The target is an SgcJ/EcaC family oxidoreductase from Hyphomicrobiales. The site addressed here spans a helix, the loops on either side of it and part of a neighbouring sheet.

Target sequence: MPGDKHKTDEMAIRRLDEEWGKAATAKDLEAVVSFYAPDGSLVWPGAPASHGTQHIRASWKEMMDTTPGLNLRFTPERIVISDDASLASDFGKVEFGHEVKGKPVMDIAKYVVVWRKEKGSWKVLYDSYNVNS

The starting design was a 91-residue helical minibinder: SIRALERRLERLKELLYNNKLSDEEMERMMRELDRLREEFEPEGAPALVIILVSFLRMDVRNELEDQRAERRGGEPRTGVEERKADWRASR

A model of the two together, with the target as the first chain:
């Protein structure tokens, strides 16, 4: 059945989202970078996209170094797997914790991530973050 | 407001991405970005303020670093020129 044939991949992506948020919260730079395909892109607001491992690492390092109290949690709301399971879209909520004047605050935003399956493992091809005004 | 911040950042992006700035100009821009963060990140400031300011500040710092390396006879190593070209192409 179509739904059943993608269930394992959907569960894998949900697990990767959880592990990714934990790695980011721990400020484990190389763990976070490892989720991305080597030709992946970070597409966050107000800046040029960060293409490839070098720029993705630099962008995450900047975020980690400048965000006291960084706490990230990704909660997928909809995952759609392509028929051949080569690509997946992953849309959901991101909870972005940080500190303002030493006090924790939490922002809610949206993400869209495109995953590509590479040698049996899912890697992030596009990582987009968007806040509501 | 965030729109006010975005408008001020857009001017700084034009200056950085479309011009060759002196070391002093880039250092002033980094100080202005620090002031903008303080102005717009009081209690309850959204994560967006952090993202908008930090990534531009990263590009200013990397441009300064690359220009200094070139003057010392070295090579630019940060890749910021690719990011500047991408920004110009998206205009």
């Amino acid at each position: 059945m179509p739904g059943d044939k993608h269930k394992t991949d959907e569960m894998a992506i949900r697990r990767l989202d959880e592990e990714w948020g934990k790695a980011a919260t721990a400020k484990d730079l190389e763990a976070v970078v490892s989720f991305y395909a080597p030709d992946g892109s970070l597409v966050w607001p107000g800046a040029p996209a960060s293409h490839g491992t070098q720029h993705i690492r630099a962008s995450w390092k900047e975020m980690m170094d400048t965000t006291p109290g960084l706490n990230l949690r990704f909660t997928p709301e909809r995952i759609v797997i392509s028929d051949d399971a080569s690509l997946a879209s992953d849309f959901g909520k991101v909870e972005f914790g940080h500190e303002v004047k030493g006090k924790p605050v939490m922002d809610i935003a949206k993400y869209v991530v495109v995953w590509r399956k590479e040698k049996g493992s899912w890697k992030v091809l596009y990582d987009s973050y968007n806040v509501n005004s | 407001s965030i729109r006010a911040l975005e408008r001020r950042l857009e001017r700084l992006k034009e200056l950085l991405y479309n011009n060759k700035l002196s070391d002093e100009e880039m250092e002033r821009m980094m100080r202005e970005l620090d002031r903008l963060r303080e102005e717009f990140e009081p209690e309850g400031a959204p994560a967006l303020v952090i993202i908008l300011v930090s990534f531009l500040r990263m590009d200013v710092r990397n441009e300064l670093e690359d220009q200094r390396a070139e003057r010392r006879g070295g090579e630019p190593r940060t890749g910021v020129e690719e990011r500047k070209a991408d920004w110009r192409a998206s205009r």

Its third helix supplied the core of the interface, setting Ala47, Leu48, Ile51 and Phe55 against a hydrophobic patch that included the target's Trp44, Pro45, Met63 and Phe96. Its fourth helix lay along the target's Pro48, Ser50 and His55. All structures and changes in binding were computed, not measured. Each variant was compared with its parent, the best design up to that point.

Changing methionine 58 to arginine was predicted to cost the binder affinity. The methionine had rested against Ala58 and Glu62 on the target's helix. Arginine might seem a natural partner for that glutamate, but the variant could not be placed reliably, so there was no evidence of a salt bridge.

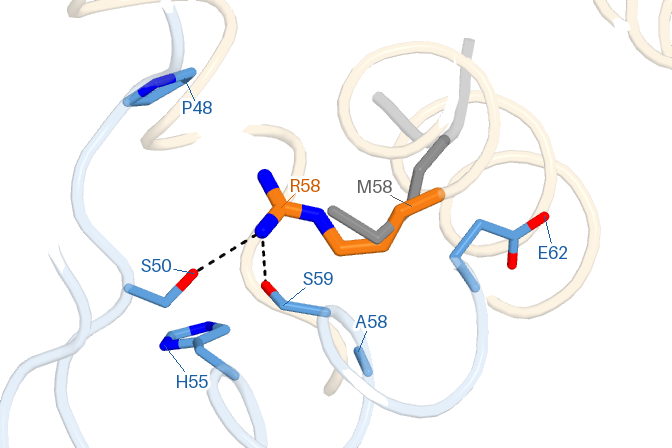
Methionine 58 to arginine, with the old side chain in gray, the new one in orange and target residues, including Ala58, Ser59 and Glu62, in blue. The close-ups each come from a single predicted structure, whose polar contacts are dashed; some don't hold up in repeat predictions, and the text doesn't count them.

Together, alanine 47 to tryptophan and arginine 83 to tryptophan were a strongly affinity-reducing change in the prediction. The alanine had fitted against the target's Phe96 and Asp107, while the arginine had hydrogen-bonded to its Ser50 and Pro48 backbone. No dependable complex emerged. Crowding at the first position or lost hydrogen bonds at the second could have been responsible.

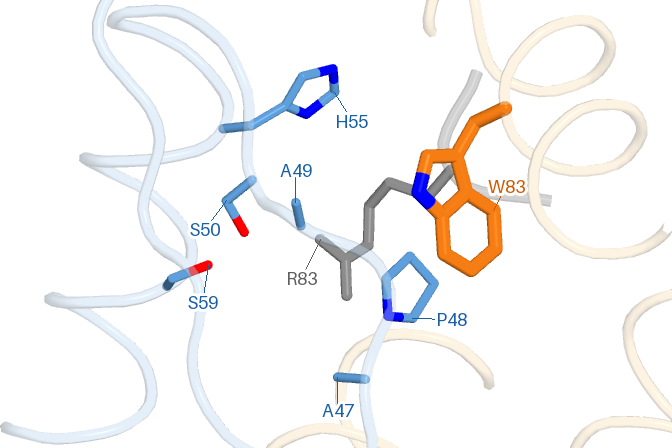
Arginine 83 to tryptophan, overlaid on the parent's pose near the target's Pro48, Ser50 and His55.

Against the parent, the variant with alanine 45 to tyrosine and methionine 58 to histidine was modelled as binding far more weakly. The alanine, in a binder loop, had only grazed the target's His98, Val100 and Asp107. Rigid rings may have fitted poorly there or against the target's helix, but the bound arrangement was too uncertain to tell.

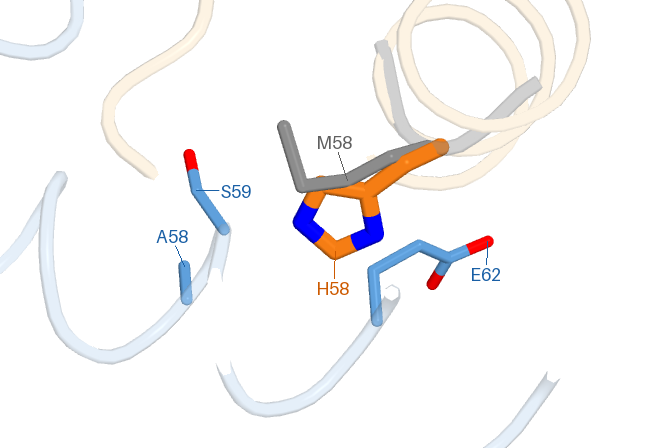
Methionine 58 to histidine beside the target's Ala58, Ser59 and Glu62.

With leucine 52 to glutamine and aspartate 86 to glutamate included, the binder was expected to outbind its parent by a wide margin. Both original residues had scarcely reached the target. Gln52, in the third helix, now lay against the target's Pro45 and Gly46. Glu86, in the fourth, met the target's Pro48, Ala49 and His51 and hydrogen-bonded to that histidine. Glutamate's extra methylene plausibly supplied the reach, and an amide suits exposed loop backbone, though neither substitution was tested alone. This variant became the parent.

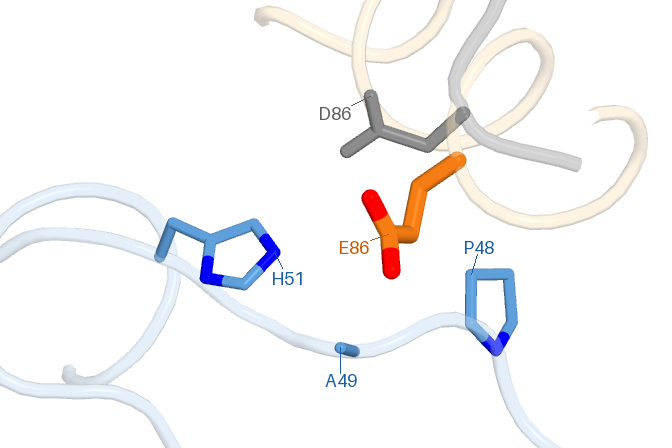
Aspartate 86 to glutamate beside the target's Pro48, Ala49 and His51.

After methionine 58 to arginine was applied to this new parent, predicted binding was much looser. Once again the side chain covering the target's Ala58 and Glu62 had been replaced, and no trustworthy arrangement resulted. This spot seemed to prefer a flexible, nonpolar group to a complementary charge.

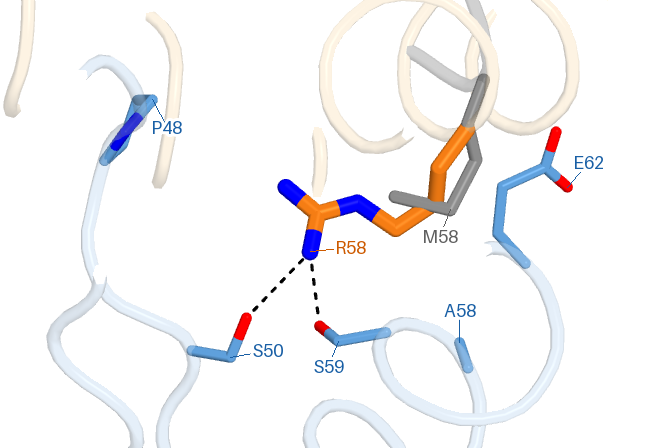
Methionine 58 to arginine near the target's Ala58, Ser59 and Glu62.

The glutamate 86 to arginine variant was computed to lose a great deal of affinity. Arginine still touched and hydrogen-bonded to the target's His51, but it let go of Pro48 and Ala49 in the same loop. The binder's Glu82 also lost its bond to the target's His55. Keeping a hydrogen bond was apparently no substitute for fitting along the loop.

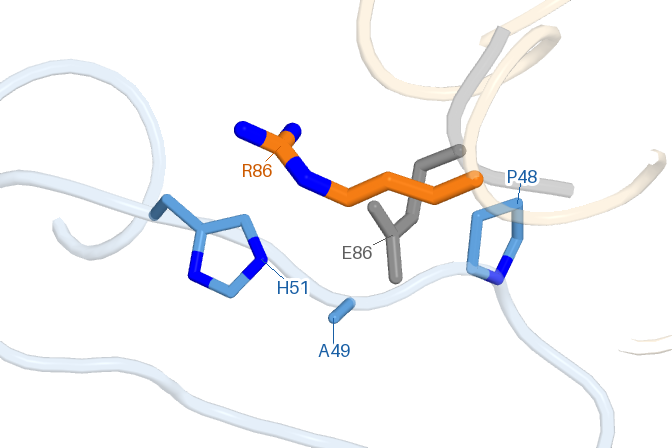
Glutamate 86 to arginine with the target's Pro48, Ala49 and His51.

In the modelled complex, aspartate 59 to asparagine sharply reduced affinity. This third-helix residue had only brushed the target's Pro48, and the variant had no clear binding position, so the contacts did not explain the loss. The charge may have mattered within the binder itself.

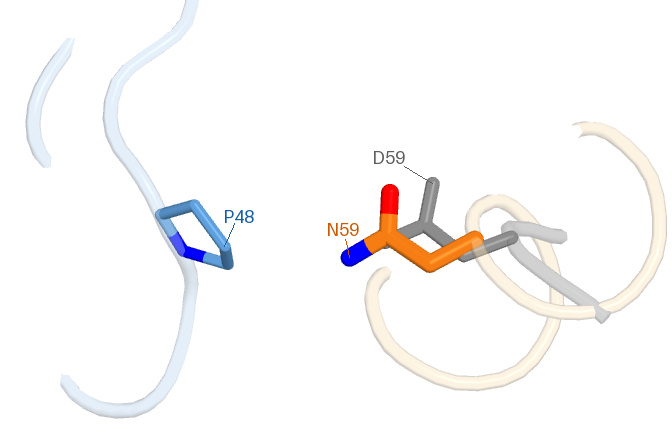
Aspartate 59 to asparagine near the target's Pro48.

Compared with the parent, a variant carrying proline 46 to asparagine and serine 54 to arginine was predicted to bind much more weakly. The serine had sat against the target's Thr66 and hydrogen-bonded to it, a close fit that arginine would struggle to copy. The proline hardly met the target but may have stiffened the loop leading into the third helix. Neither idea could be checked, as the complex was poorly defined.

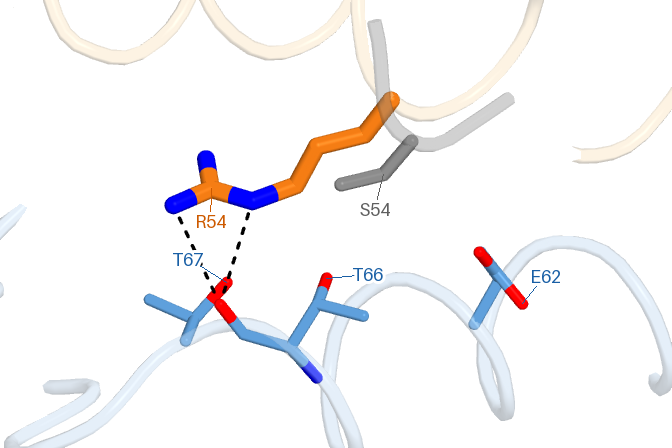
Serine 54 to arginine beside the target's Glu62, Thr66 and Thr67.

With glutamate 41 to lysine, the binder was expected to fall far short of its parent. Both side chains, on the second helix, merely skimmed the target around Val100. Contacts shifted in the core, however, where the binder's Leu48 came away from the target's Trp44 and Phe96. The charge reversal may therefore have acted indirectly, by altering how the binder sat.

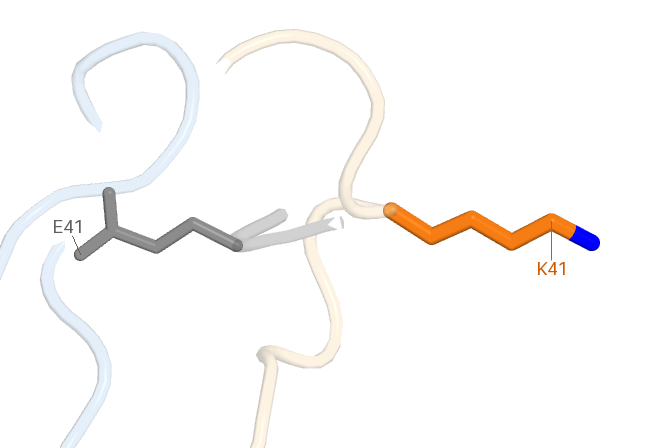
Glutamate 41 to lysine, with the parent overlaid on the variant's pose and no target residue close enough to draw.

After serine 54 to arginine was combined with glutamate 86 to arginine, computed binding was far looser. The pair removed the side chains that had bonded to the target's Thr66 and His51, and no convincing complex was found. The substitution at position 86 had been damaging alone, so the share due to position 54 remained unknown.

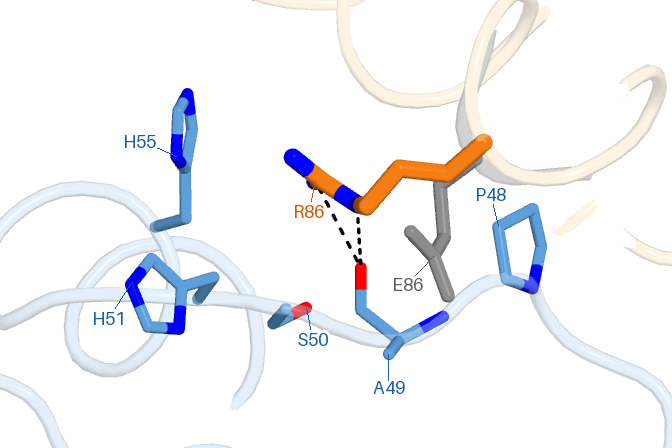
Glutamate 86 to arginine near the target's Pro48, Ala49, His51 and His55.

Changing glutamate 82 to asparagine and arginine 83 to methionine brought a large predicted loss of affinity. These fourth-helix neighbours had hydrogen-bonded to the target's His55 and Ser50, respectively. Their replacements still touched those residues but made neither bond, suggesting that this polar stretch needed hydrogen-bonding partners as well as cover.

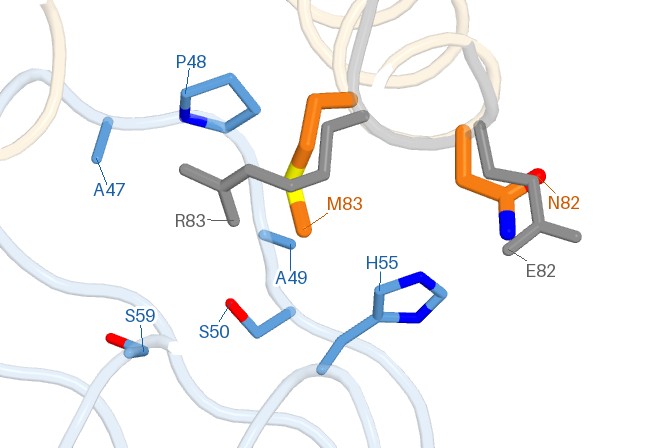
Glutamate 82 to asparagine and arginine 83 to methionine by the target's Pro48, Ser50 and His55.

Leucine 48 to proline was a severely affinity-reducing substitution in the model. The leucine had nestled among the target's Trp44, Pro45, Phe96 and Val131, whereas the variant's placement was uncertain. Proline offers less hydrophobic reach and lacks a backbone amide hydrogen, so it could have both vacated the patch and distorted the third helix.

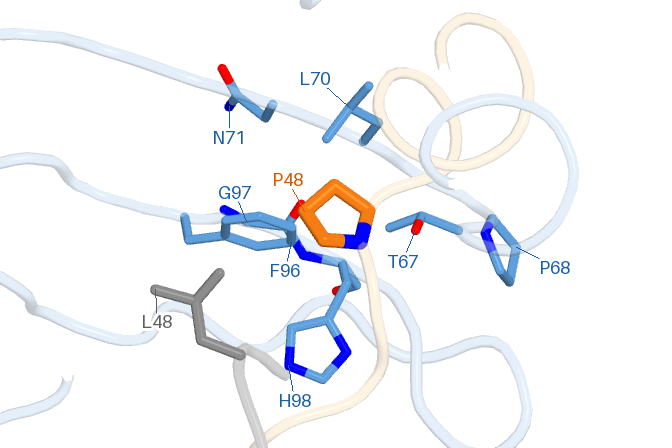
Leucine 48 to proline, overlaid on the parent's pose, with target residues including Thr67, Phe96 and His98.

Set against the parent, the glutamate 86 to phenylalanine variant was predicted to bind more weakly. The ring leaned on the target's His51 and His55 but gave up the hydrogen bond and the contacts with its Pro48 and Ala49. Elsewhere, the binder's Glu41 gained a salt bridge to the target's Lys101, evidently too little to compensate. Like arginine, phenylalanine failed to follow the loop as glutamate had.

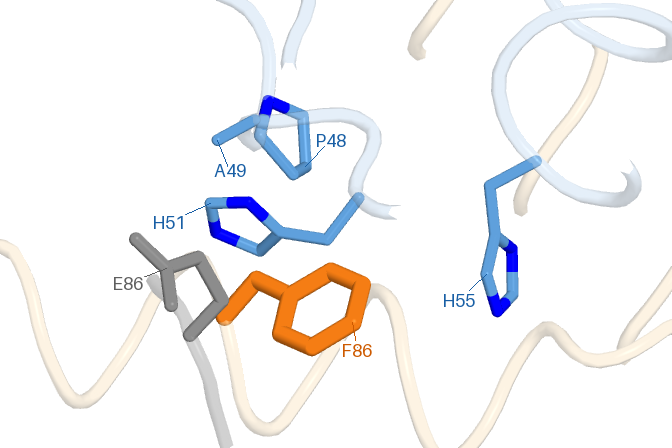
Glutamate 86 to phenylalanine beside the target's Pro48, Ala49, His51 and His55.

With isoleucine 51 to leucine in place, the binder was expected to outbind its parent. In the middle of the interface, isoleucine had contacted the target's Met63; leucine kept that contact and also reached its Phe96. Moving the branch one carbon outward probably improved the fit, and leucine is also generally more comfortable in a helix. The substitution was carried forward.

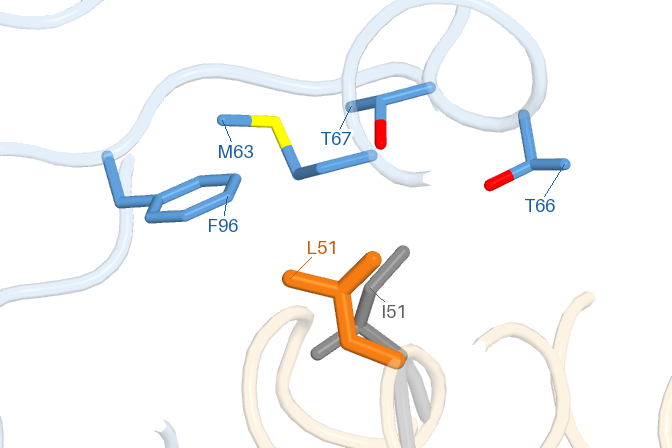
Isoleucine 51 to leucine among the target's Met63, Thr66, Thr67 and Phe96.

After tyrosine 17 to methionine and arginine 83 to tyrosine, modelled binding was much looser. The original residues had both pressed on the target's Pro48, from the first and fourth helices, and the arginine had also bonded to its Ser50. Disturbing that grip was a plausible cause, although the variant gave no reliable structure to inspect.

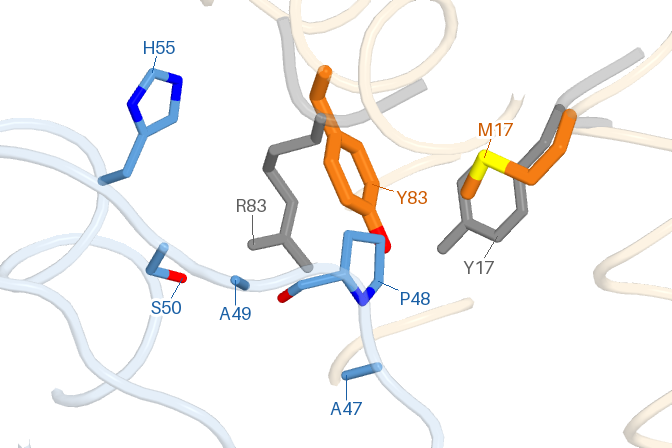
Tyrosine 17 to methionine and arginine 83 to tyrosine, overlaid on the parent's pose around the target's Pro48, Ser50 and His55.

The variant with proline 42 to aspartate and phenylalanine 55 to tyrosine was predicted to gain affinity. Where proline had simply touched the target's Lys101, aspartate formed a salt bridge. Tyrosine kept most of the ring's packing, lost the target's Met63 and added a hydrogen bond to its Ser59 backbone. The binder's Leu48 also gained a backbone hydrogen bond to the target's Trp44 and contacts with its Ala109 and Tyr129. Either substitution could have driven the gain, and both passed into the parent.

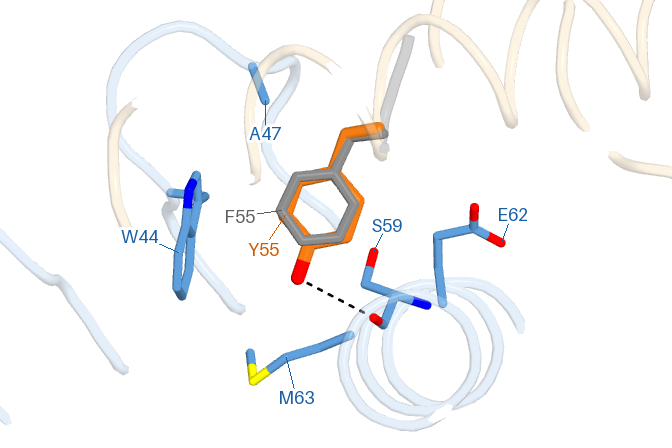
Phenylalanine 55 to tyrosine among the target's Trp44, Ala47, Ser59, Glu62 and Met63.

Arginine 83 to leucine with glutamate 86 to asparagine was computed to be an affinity-reducing change. Leucine stayed against the target's Pro48 and His55 but could not reproduce arginine's hydrogen bonds. The shorter asparagine bonded to the target's Ala49 backbone instead of its His51 and lost glutamate's packing. Long polar side chains again appeared to suit this loop.

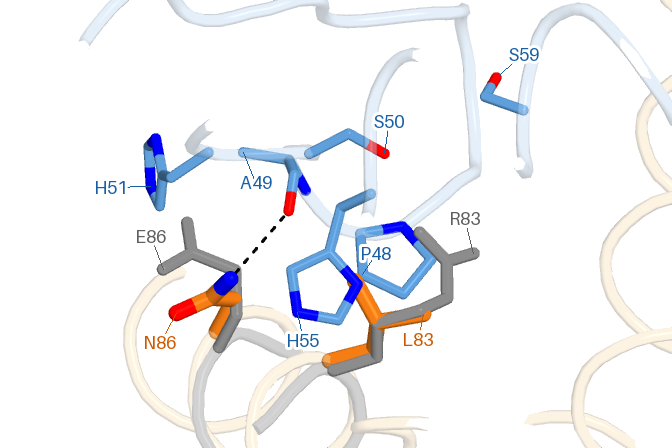
Arginine 83 to leucine and glutamate 86 to asparagine along the target's Pro48, Ala49, Ser50 and His51.

A variant combining leucine 51 to threonine and tyrosine 55 to phenylalanine was predicted to bind about as well as its parent. Threonine touched the target's Trp44 and Met63 but not its Phe96, while phenylalanine traded the bond to the target's Ser59 for renewed contact with its Met63. This hinted that the tyrosine hydroxyl was dispensable, although opposing effects could have cancelled. The parent was retained.

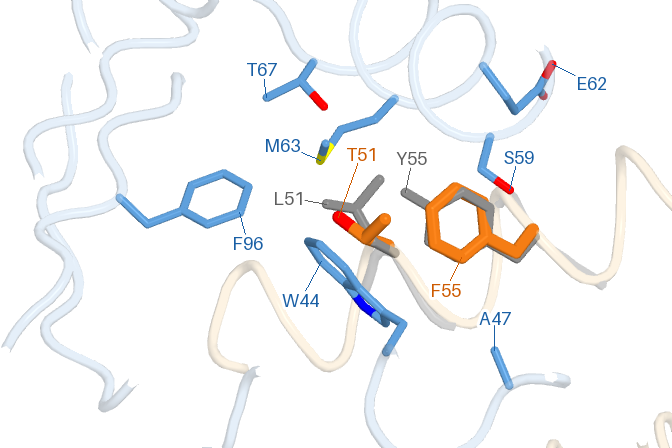
Leucine 51 to threonine and tyrosine 55 to phenylalanine near the target's Trp44, Ser59, Met63 and Phe96.

The best design overall carried Asp42, Leu51, Gln52, Tyr55 and Glu86. Its interface was modelled with confidence, and it was predicted to bind far better than the start.

Final sequence: SIRALERRLERLKELLYNNKLSDEEMERMMRELDRLREEFEDEGAPALVILQVSYLRMDVRNELEDQRAERRGGEPRTGVEERKAEWRASR

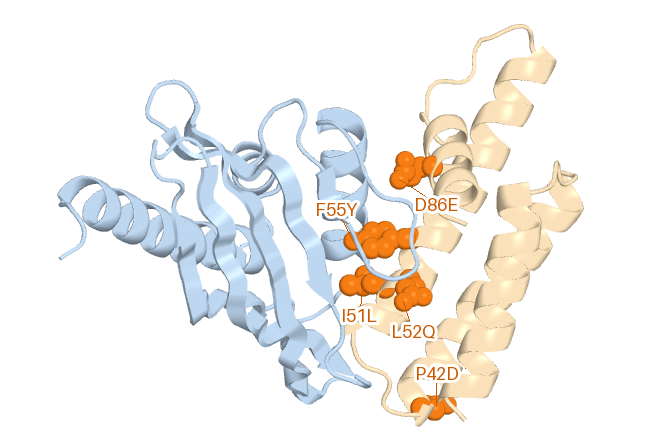
The whole final complex, with the target in pale blue, the binder in pale orange and side chains that differ from the start as orange spheres.

For this target, the predictions favored a hydrophobic core on the binder's third helix: leucine at 48 and 51 and an aromatic ring at 55, facing the target's Trp44, Met63 and Phe96. Methionine was preferred at binder position 58. Small residues at 47 and 54 also seemed suitable, although they were only changed in pairs.

Around that core, the predictions favored polar side chains able to both pack and hydrogen-bond. The binder's Gln52, Arg83 and Glu86 followed the target's loop from Pro45 to His51, with the clearest evidence for Glu86. The binder's Asp42 offered a matching charge to the target's Lys101. On the binder, the predictions argued against proline at 48, arginine at 58, arginine or phenylalanine at 86, paired changes that removed Arg83, and lysine at 41 or asparagine at 59, even though those two positions hardly touched the target.